The target was a nucleotidyltransferase from Longibacter salinarum.

Target sequence: MRIRDVPESDATRRLSTFTRLPANSERTESALESARSTLEDIYGDRLIRLILFGSHARGDAHADSDVDLLVVLEGSVDPYEEARRTSGVVVDAAVEQGVALSLTHLSASDWMDTTRSFVRNARRDGVEL

Starting nanobody, numbered sequentially: QVQLVESGGGLVQTGDSLRLSCAASGRTFSIYFMGWFRQAPGKERELVAAIDFSDGTIYYADFAKGRFTISRDNAKNMLYLRMSSLKPEDTAVYYCAAFAPVPTGGISGDYPYWGQGTQVTVSS

Co-folded model of the target and the binder:
């Protein structure tokens, strides 16, 4: 699988291949690919960025680490509505790959707000999928 | 936000049965998925069984089918795992997990919550 070209604009870095994530199991890579495909189907053009962050992005994940995904969306974000829309992604990862996904939904405008430490950390360490 | 406490682990012999319990507290109304995972030494954490609260669908890992039964008591906010015909290969720390949205007021998300784990050891 080829990683889609995305402008290298905001402190995120790109992997040369999606399937070559450092120190990750095949089940983690499978879960990420399935999640990406499903999130693209759910959101379409509303999906601005999908970013792996946290320990898996830094390469220091343990075998029991959650897989942290940031879903950057056009327009307003209501956490209960977005969780409802994406709960199947979380369930499928757990059931099919045994992977615990943590999803964070963030508006594109909030993603631009670098006064938030979460945003700065994700921009520094994150890997766009 | 959600706290999970497991109990019921212990040392048993091959062929024995054991019942694990998980008590959920806090903001439990938003939990949409709960399950049991296990982790043996040197192995990745793996799903054992789970319930999707939205439609009641129950999932089992292949190794659990026919031997383990997951159930819940919504009135008591309890999740159970009855394990029968236990084998040494079932030796692991068993974790209860719940998946729920985080409320507004910060960066919103959908996070797994984990208990502390309960050790199950099956001797030959």
């Amino acid at each position: 699988m080829r990683i889609r070209d995305v402008p290298e604009s905001d402190a995120t870095r790109r992997l040369s291949t999606f399937t070559r994530l450092p120190a990750n199991s095949e089940r983690t890579e499978s879960a990420l690919e399935s999640a990406r495909s499903t999130l693209e189907d759910i959101y379409g053009d509303r999906l601005i960025r999908l970013i792996l962050f946290g320990s898996h992005a830094r390469g220091d994940a343990h075998a029991d680490s959650d897989v942290d995904l940031l879903v950057v969306l056009e327009g307003s974000v209501d956490p209960y509505e977005e969780a409802r829309r994406t709960s199947g992604v979380v369930v499928d990862a757990a059931v099919e790959q045994g992977v615990a996904l943590s999803l964070t939904h963030l508006s594109a405008s909030d993603w631009m707000d670098t006064t938030r430490s979460f945003v700065r950390n994700a921009r520094r360490d994150g890997v766009e999928l | 936000q959600v706290q999970l406490v497991e109990s019921g682990g212990g040392l048993v012999q091959t062929g024995d049965s054991l019942r694990l319990s998980c008590a959920a507290s806090g903001r439990t109304f938003s939990i949409y998925f709960m399950g049991w995972f296990r982790q043996a030494p040197g192995k990745e954490r793996e799903l054992v069984a789970a319930i999707d609260f939205s439609d009641g669908t129950i999932y089992y890992a292949d190794f659990a089918k026919g031997r383990f039964t997951i159930s819940r008591d919504n009135a008591k906010n309890m999740l159970y795992l009855r394990m029968s015909s236990l084998k040494p290969e079932d030796t692991a720390v068993y974790y209860c997990a719940a998946f729920a949205p985080v409320p507004t007021g910060g960066i919103s998300g959908d996070y797994p919550y984990w208990g502390q784990g309960t050790q199950v050891t099956v001797s030959s």

All structures and binding outcomes here were computed, not measured.

S108F, in the binder's CDR3, left predicted binding about where it was, and the starting design remained the reference. Serine had rested against target P79 and hydrogen-bonded to the backbone of target H105. Phenylalanine gave up those bonds but reached target Y80 as well as P79, so added packing may have offset the loss.

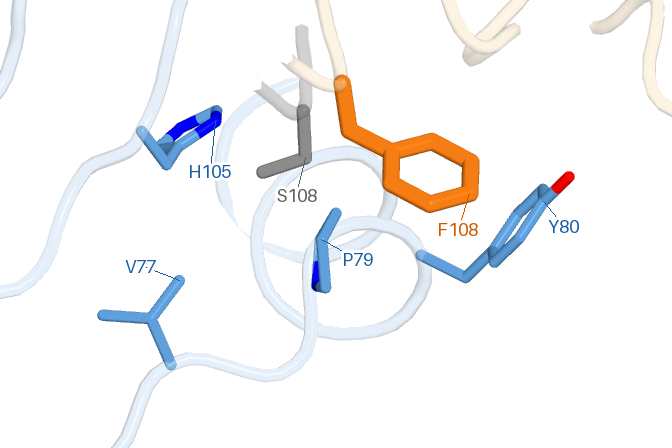
S108F beside target P79, Y80 and H105, with the old side chain gray, the new one orange and target residues blue. In every panel, a dashed line is a polar contact in that particular model; a bond that most other predictions lack is treated as absent in the text.

P112Q, also in CDR3, greatly destabilized the modelled complex. Proline had nestled against target D66, A100 and S102, whereas the variant could not be placed reliably on the target. The ring probably supplied both a compact fit and a backbone constraint that flexible glutamine lacked.

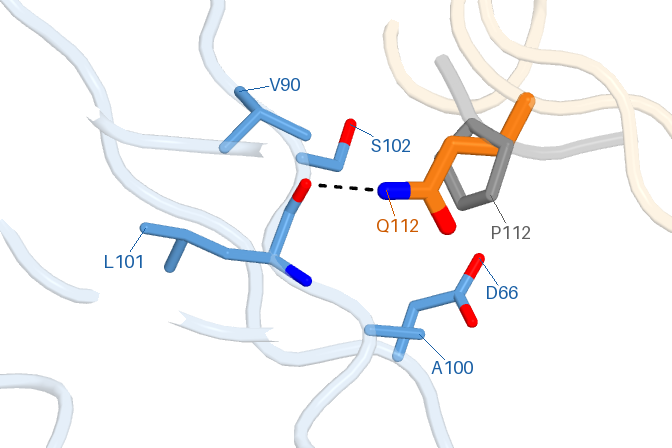
P112Q with target D66, A100 and S102.

Against the reference, the CDR1 mutation F33I was predicted to lose heavily. Phenylalanine had covered V91 and A94 on a target helix, and no dependable binding arrangement emerged with isoleucine. Both are hydrophobic, which suggested that shape and reach mattered too.

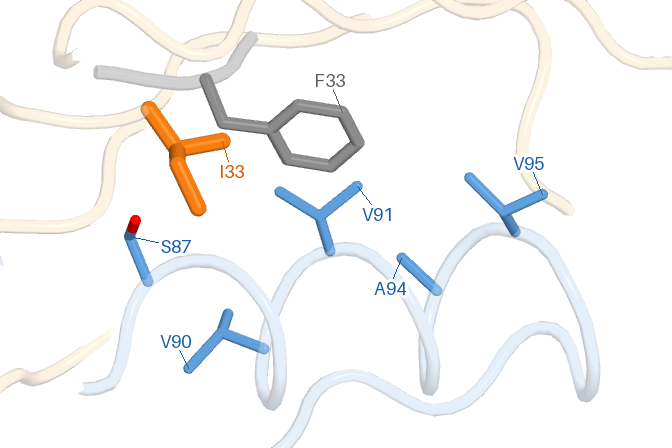
F33I with target V91, A94 and V95.

The CDR3 variant Y111R was expected to bind better and became the reference. Tyrosine had only grazed target S102 and T104, and arginine merely brushed S102. Neighbouring binder D110, however, gained a backbone hydrogen bond to S102, so the benefit may have come from how the loop met the target strand.

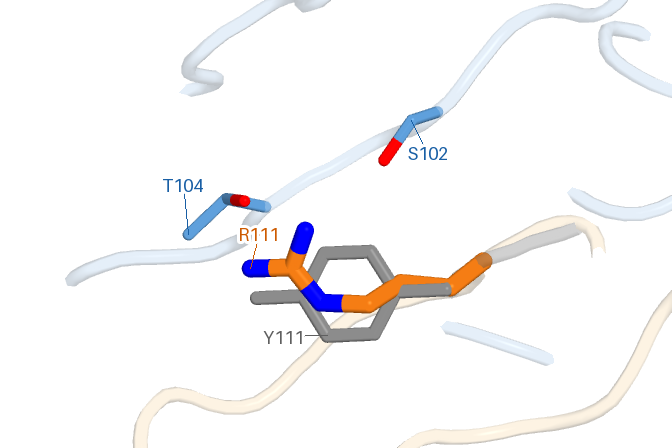
Y111R with target S102 and T104.

With F33A, computed binding fell far below the reference. The CDR1 ring had by now spanned target V91, A94 and V95, while alanine scarcely reached V91, and binder F99 lost its contact with target A100. A methyl group was apparently too small to cover this hydrophobic patch.

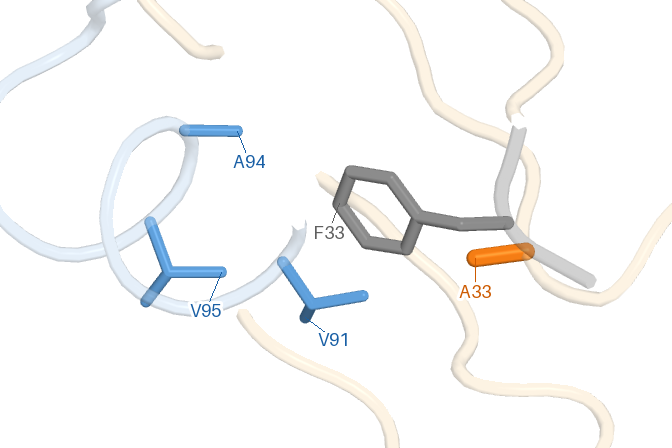
F33A with target V91, A94 and V95.

D110Y, in CDR3, sharply weakened predicted binding. Aspartate had held target S102 and L103 through its backbone. Tyrosine kept those bonds, packed against target A83, S87 and V90, and hydrogen-bonded to the backbone of A83 and R84, although binder R27 lost its bond to target Y80. The richer contacts did not explain the decline, but the ring may have been too bulky for the site.

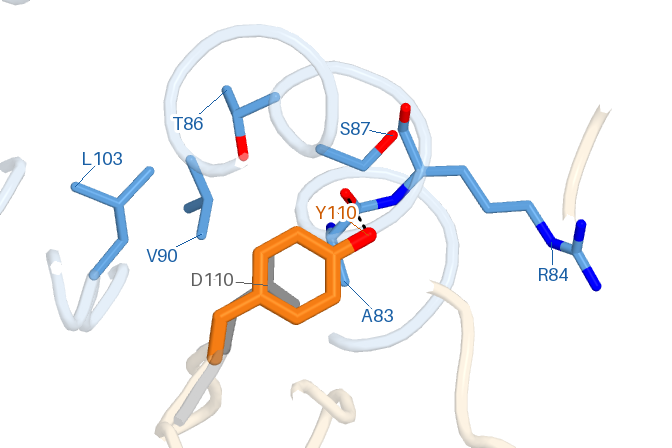
D110Y with target A83, R84, S87 and V90.

I107N, in the same loop, left the modelled complex about as stable, and was not kept. Isoleucine had leaned on target F118. Asparagine preserved that contact, touched target T104 and hydrogen-bonded to target R116, while the bond from binder R27 to target Y80 disappeared. The position seemed to tolerate a polar side chain without rewarding it.

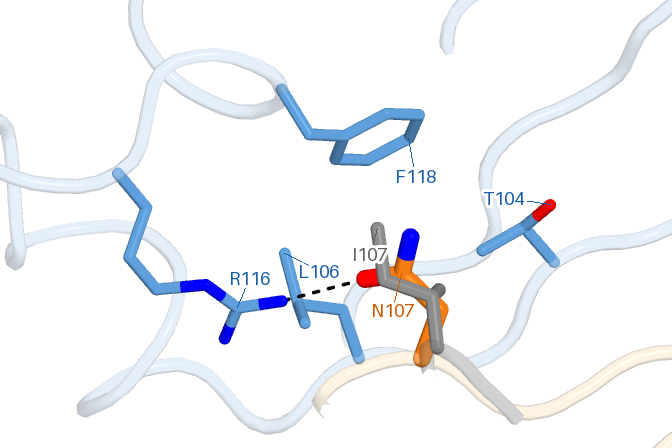
I107N with target T104, R116 and F118.

D110T was predicted to tie with the reference, which stayed in place. Threonine retained aspartate's backbone bonds to target S102 and L103 and added packing against L103. The negative charge therefore appeared dispensable.

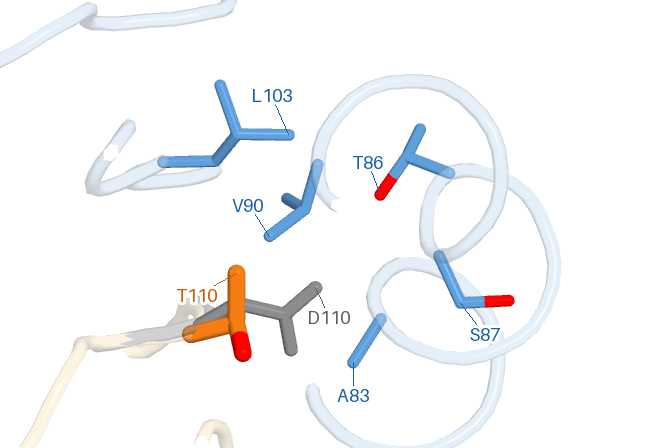
D110T with target S87, V90 and L103.

The F33M variant was expected to bind less well. Of target V91, A94 and V95, all covered by phenylalanine, methionine held only V91, and binder F99 again parted from target A100. A flexible hydrophobic chain seemed a poor substitute for a broad, flat ring.

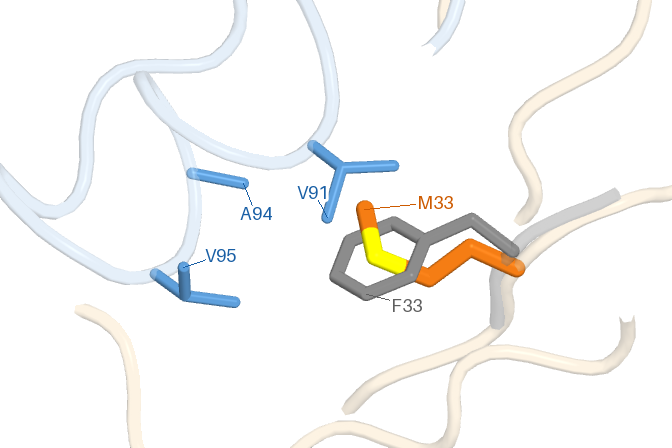
F33M with target V91, A94 and V95.

For F99D, in CDR3, computed binding was far weaker. Phenylalanine had packed against target V90 and A100, and the variant yielded no trustworthy model of the complex. Aspartate probably removed hydrophobic cover while bringing a charge to a surface unable to compensate for it.

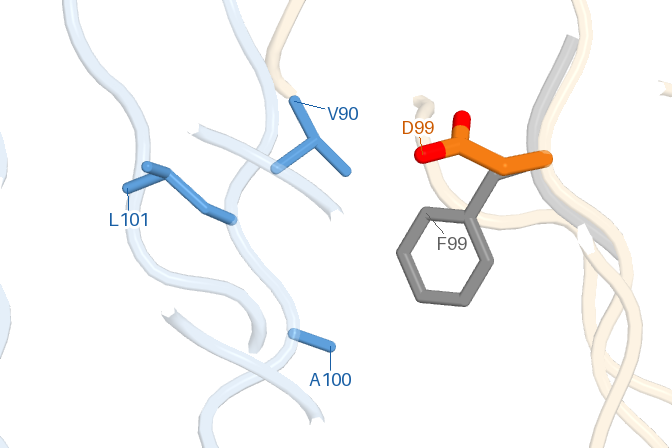
F99D laid onto the earlier design's pose, with target V90, A100 and L101.

D110V weakened predicted binding. Valine reached target A83 and V90 and kept aspartate's backbone bond to target L103, but lost the one to S102, while binder Y32 came away from V90. The new packing may have been too little to repay these losses.

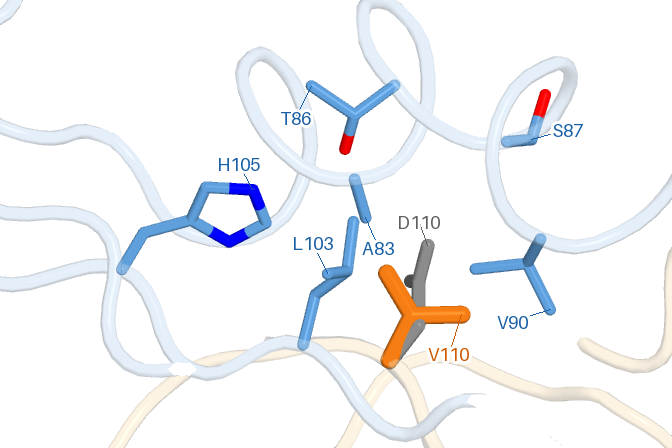
D110V with target A83, V90 and L103.

Y32T, in CDR1, destabilized the modelled complex. Tyrosine had lain across target S87, V90 and V91, whereas threonine hardly met S87, and binder D110 lost its backbone bond to target S102. A short, polar, β-branched residue may have suited this part of the loop poorly.

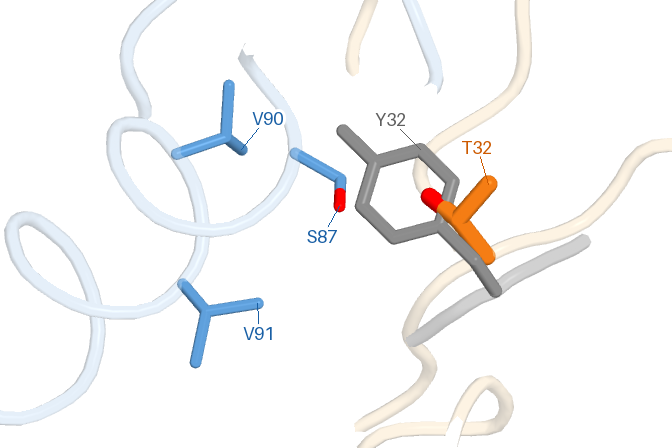
Y32T with target S87, V90 and V91.

D110I was predicted to beat the reference and replaced it, carrying Y111R along. Isoleucine kept both of aspartate's backbone bonds and packed against target A83, S87 and V90. Binder R111 also gained hydrogen bonds to target T104 and the L103 backbone. These gains apparently outweighed the loss of binder R27 and P101 contacts with target Y80, and of binder Y32 with V90. Longer than valine and less bulky than tyrosine, isoleucine plausibly filled the space between the target's helix and strand.

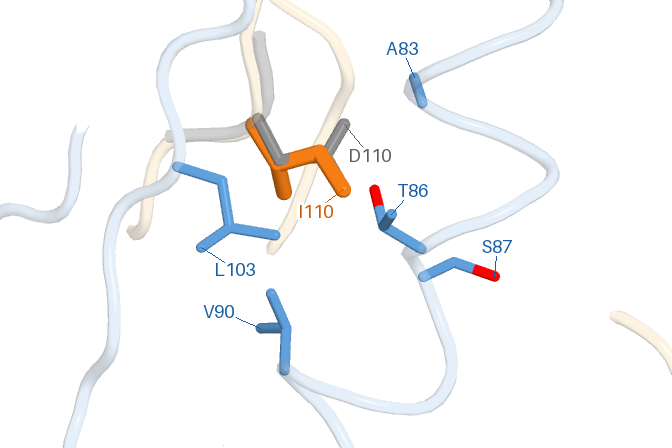
D110I with target A83, S87, V90 and L103.

The CDR2 variant Y59R was expected to bind much less well. Tyrosine had covered target V91 and V95; arginine kept V95 and formed a salt bridge with target E96. Binder Y32 gained target A83, but binder F33 lost V95 and binder R111 lost its new hydrogen bonds. An ion pair seemed inadequate compensation for aromatic packing and the disturbance elsewhere.

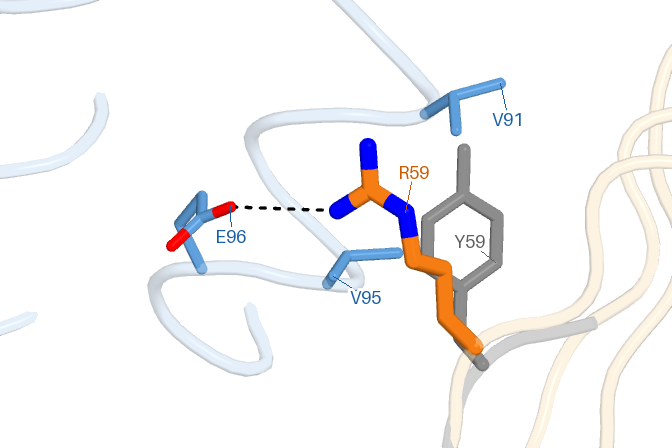
Y59R with target V91, V95 and E96.

With D52G, also in CDR2, computed binding fell short of the reference. Aspartate had only skimmed target V91, and glycine made no lasting contact. In the binder's CDR1, Y32 gained target A83 and R84, while F33 traded target V95 for V90. Aspartate may thus have helped to position neighbouring residues.

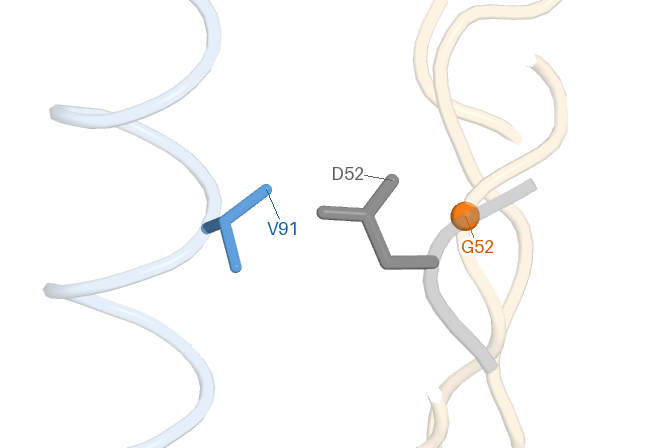
D52G with target V91.

Y32R left predicted binding roughly unchanged and was not retained. Arginine kept tyrosine's contact with target S87 but not V91. Binder R27 and P101 regained target Y80, while binder Y59 lost V91, and binder I110 exchanged its A83 contact and S102 bond for packing on target L103. The changes appeared to cancel, suggesting that position 32 did not need a ring.

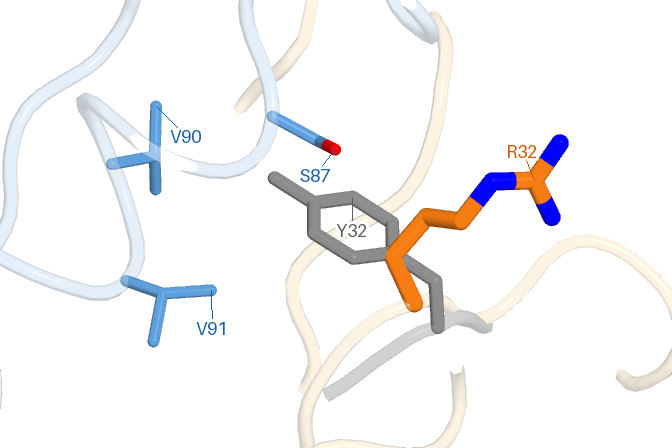
Y32R with target S87, V90 and V91.

Y32L stabilized the modelled complex and joined the reference. Where tyrosine had packed against target S87 and V91, leucine only brushed S87, and binder I110 lost its backbone bond to target S102. The contacts did not account for the gain, especially as threonine had shown a similar pattern with the opposite outcome.

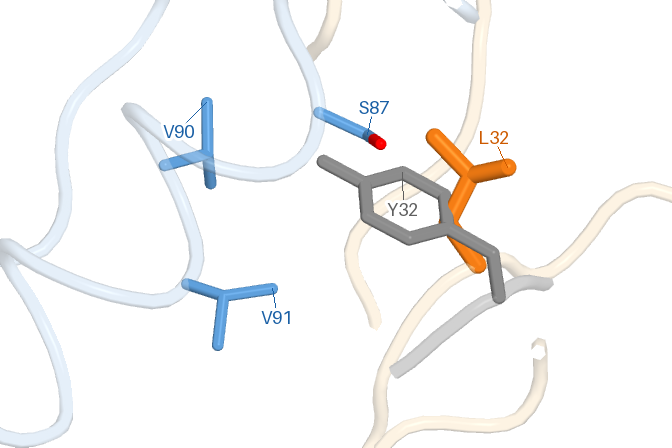
Y32L with target S87, V90 and V91.

Against that reference, F33Y was predicted to lose by a wide margin. Tyrosine packed against and hydrogen-bonded to target S87 and kept V91, but abandoned A94 and V95, which phenylalanine had covered. Binder G106 also lost its backbone bond to target R116. The hydroxyl's need for a polar partner may have drawn the ring off its hydrophobic seat.

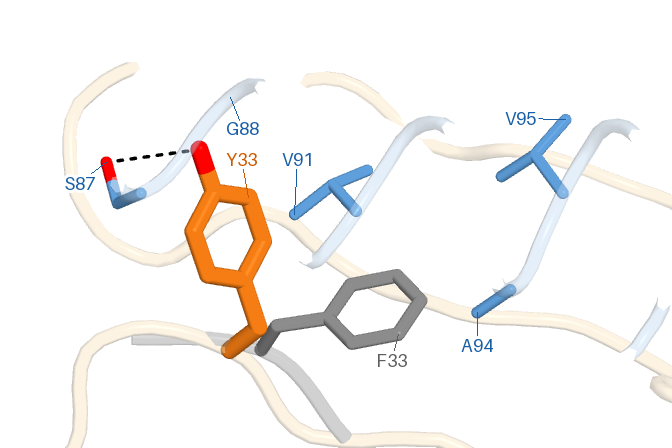
F33Y with target S87, V91, A94 and V95.

The best design combined Y32L, D110I and Y111R. Its interface was modelled with confidence, and its predicted binding far exceeded that of the starting nanobody.

Final sequence: QVQLVESGGGLVQTGDSLRLSCAASGRTFSILFMGWFRQAPGKERELVAAIDFSDGTIYYADFAKGRFTISRDNAKNMLYLRMSSLKPEDTAVYYCAAFAPVPTGGISGIRPYWGQGTQVTVSS

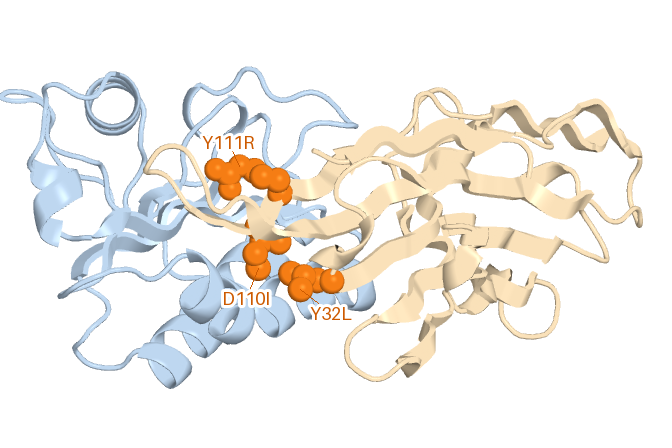
The final complex, with the target pale blue, the binder pale orange and side chains that differ from the start as orange spheres.

The predictions favored well-fitted hydrophobic cover for target V90, V91, A94, V95 and A100, supplied by binder F33, Y59 and F99. Position 33 was strict, with phenylalanine preferred to every replacement tried. Along the target strand, they favored binder P112 for compact packing, R111 for hydrogen bonding, and I110, whose backbone paired with target L103 while its side chain met the helix. Leucine was preferred at binder position 32 and aspartate over glycine at 52, despite little direct contact, while 107 and 108 each tolerated a change. Binder framework residues E44, R45 and W114 made polar contacts with target R27, D64 and D66, but went untested. The predictions argued against charge at binder positions 59 and 99, glutamine at 112, threonine at 32, and valine or tyrosine at 110, and against accepting a new hydrogen bond or salt bridge at the cost of established hydrophobic packing.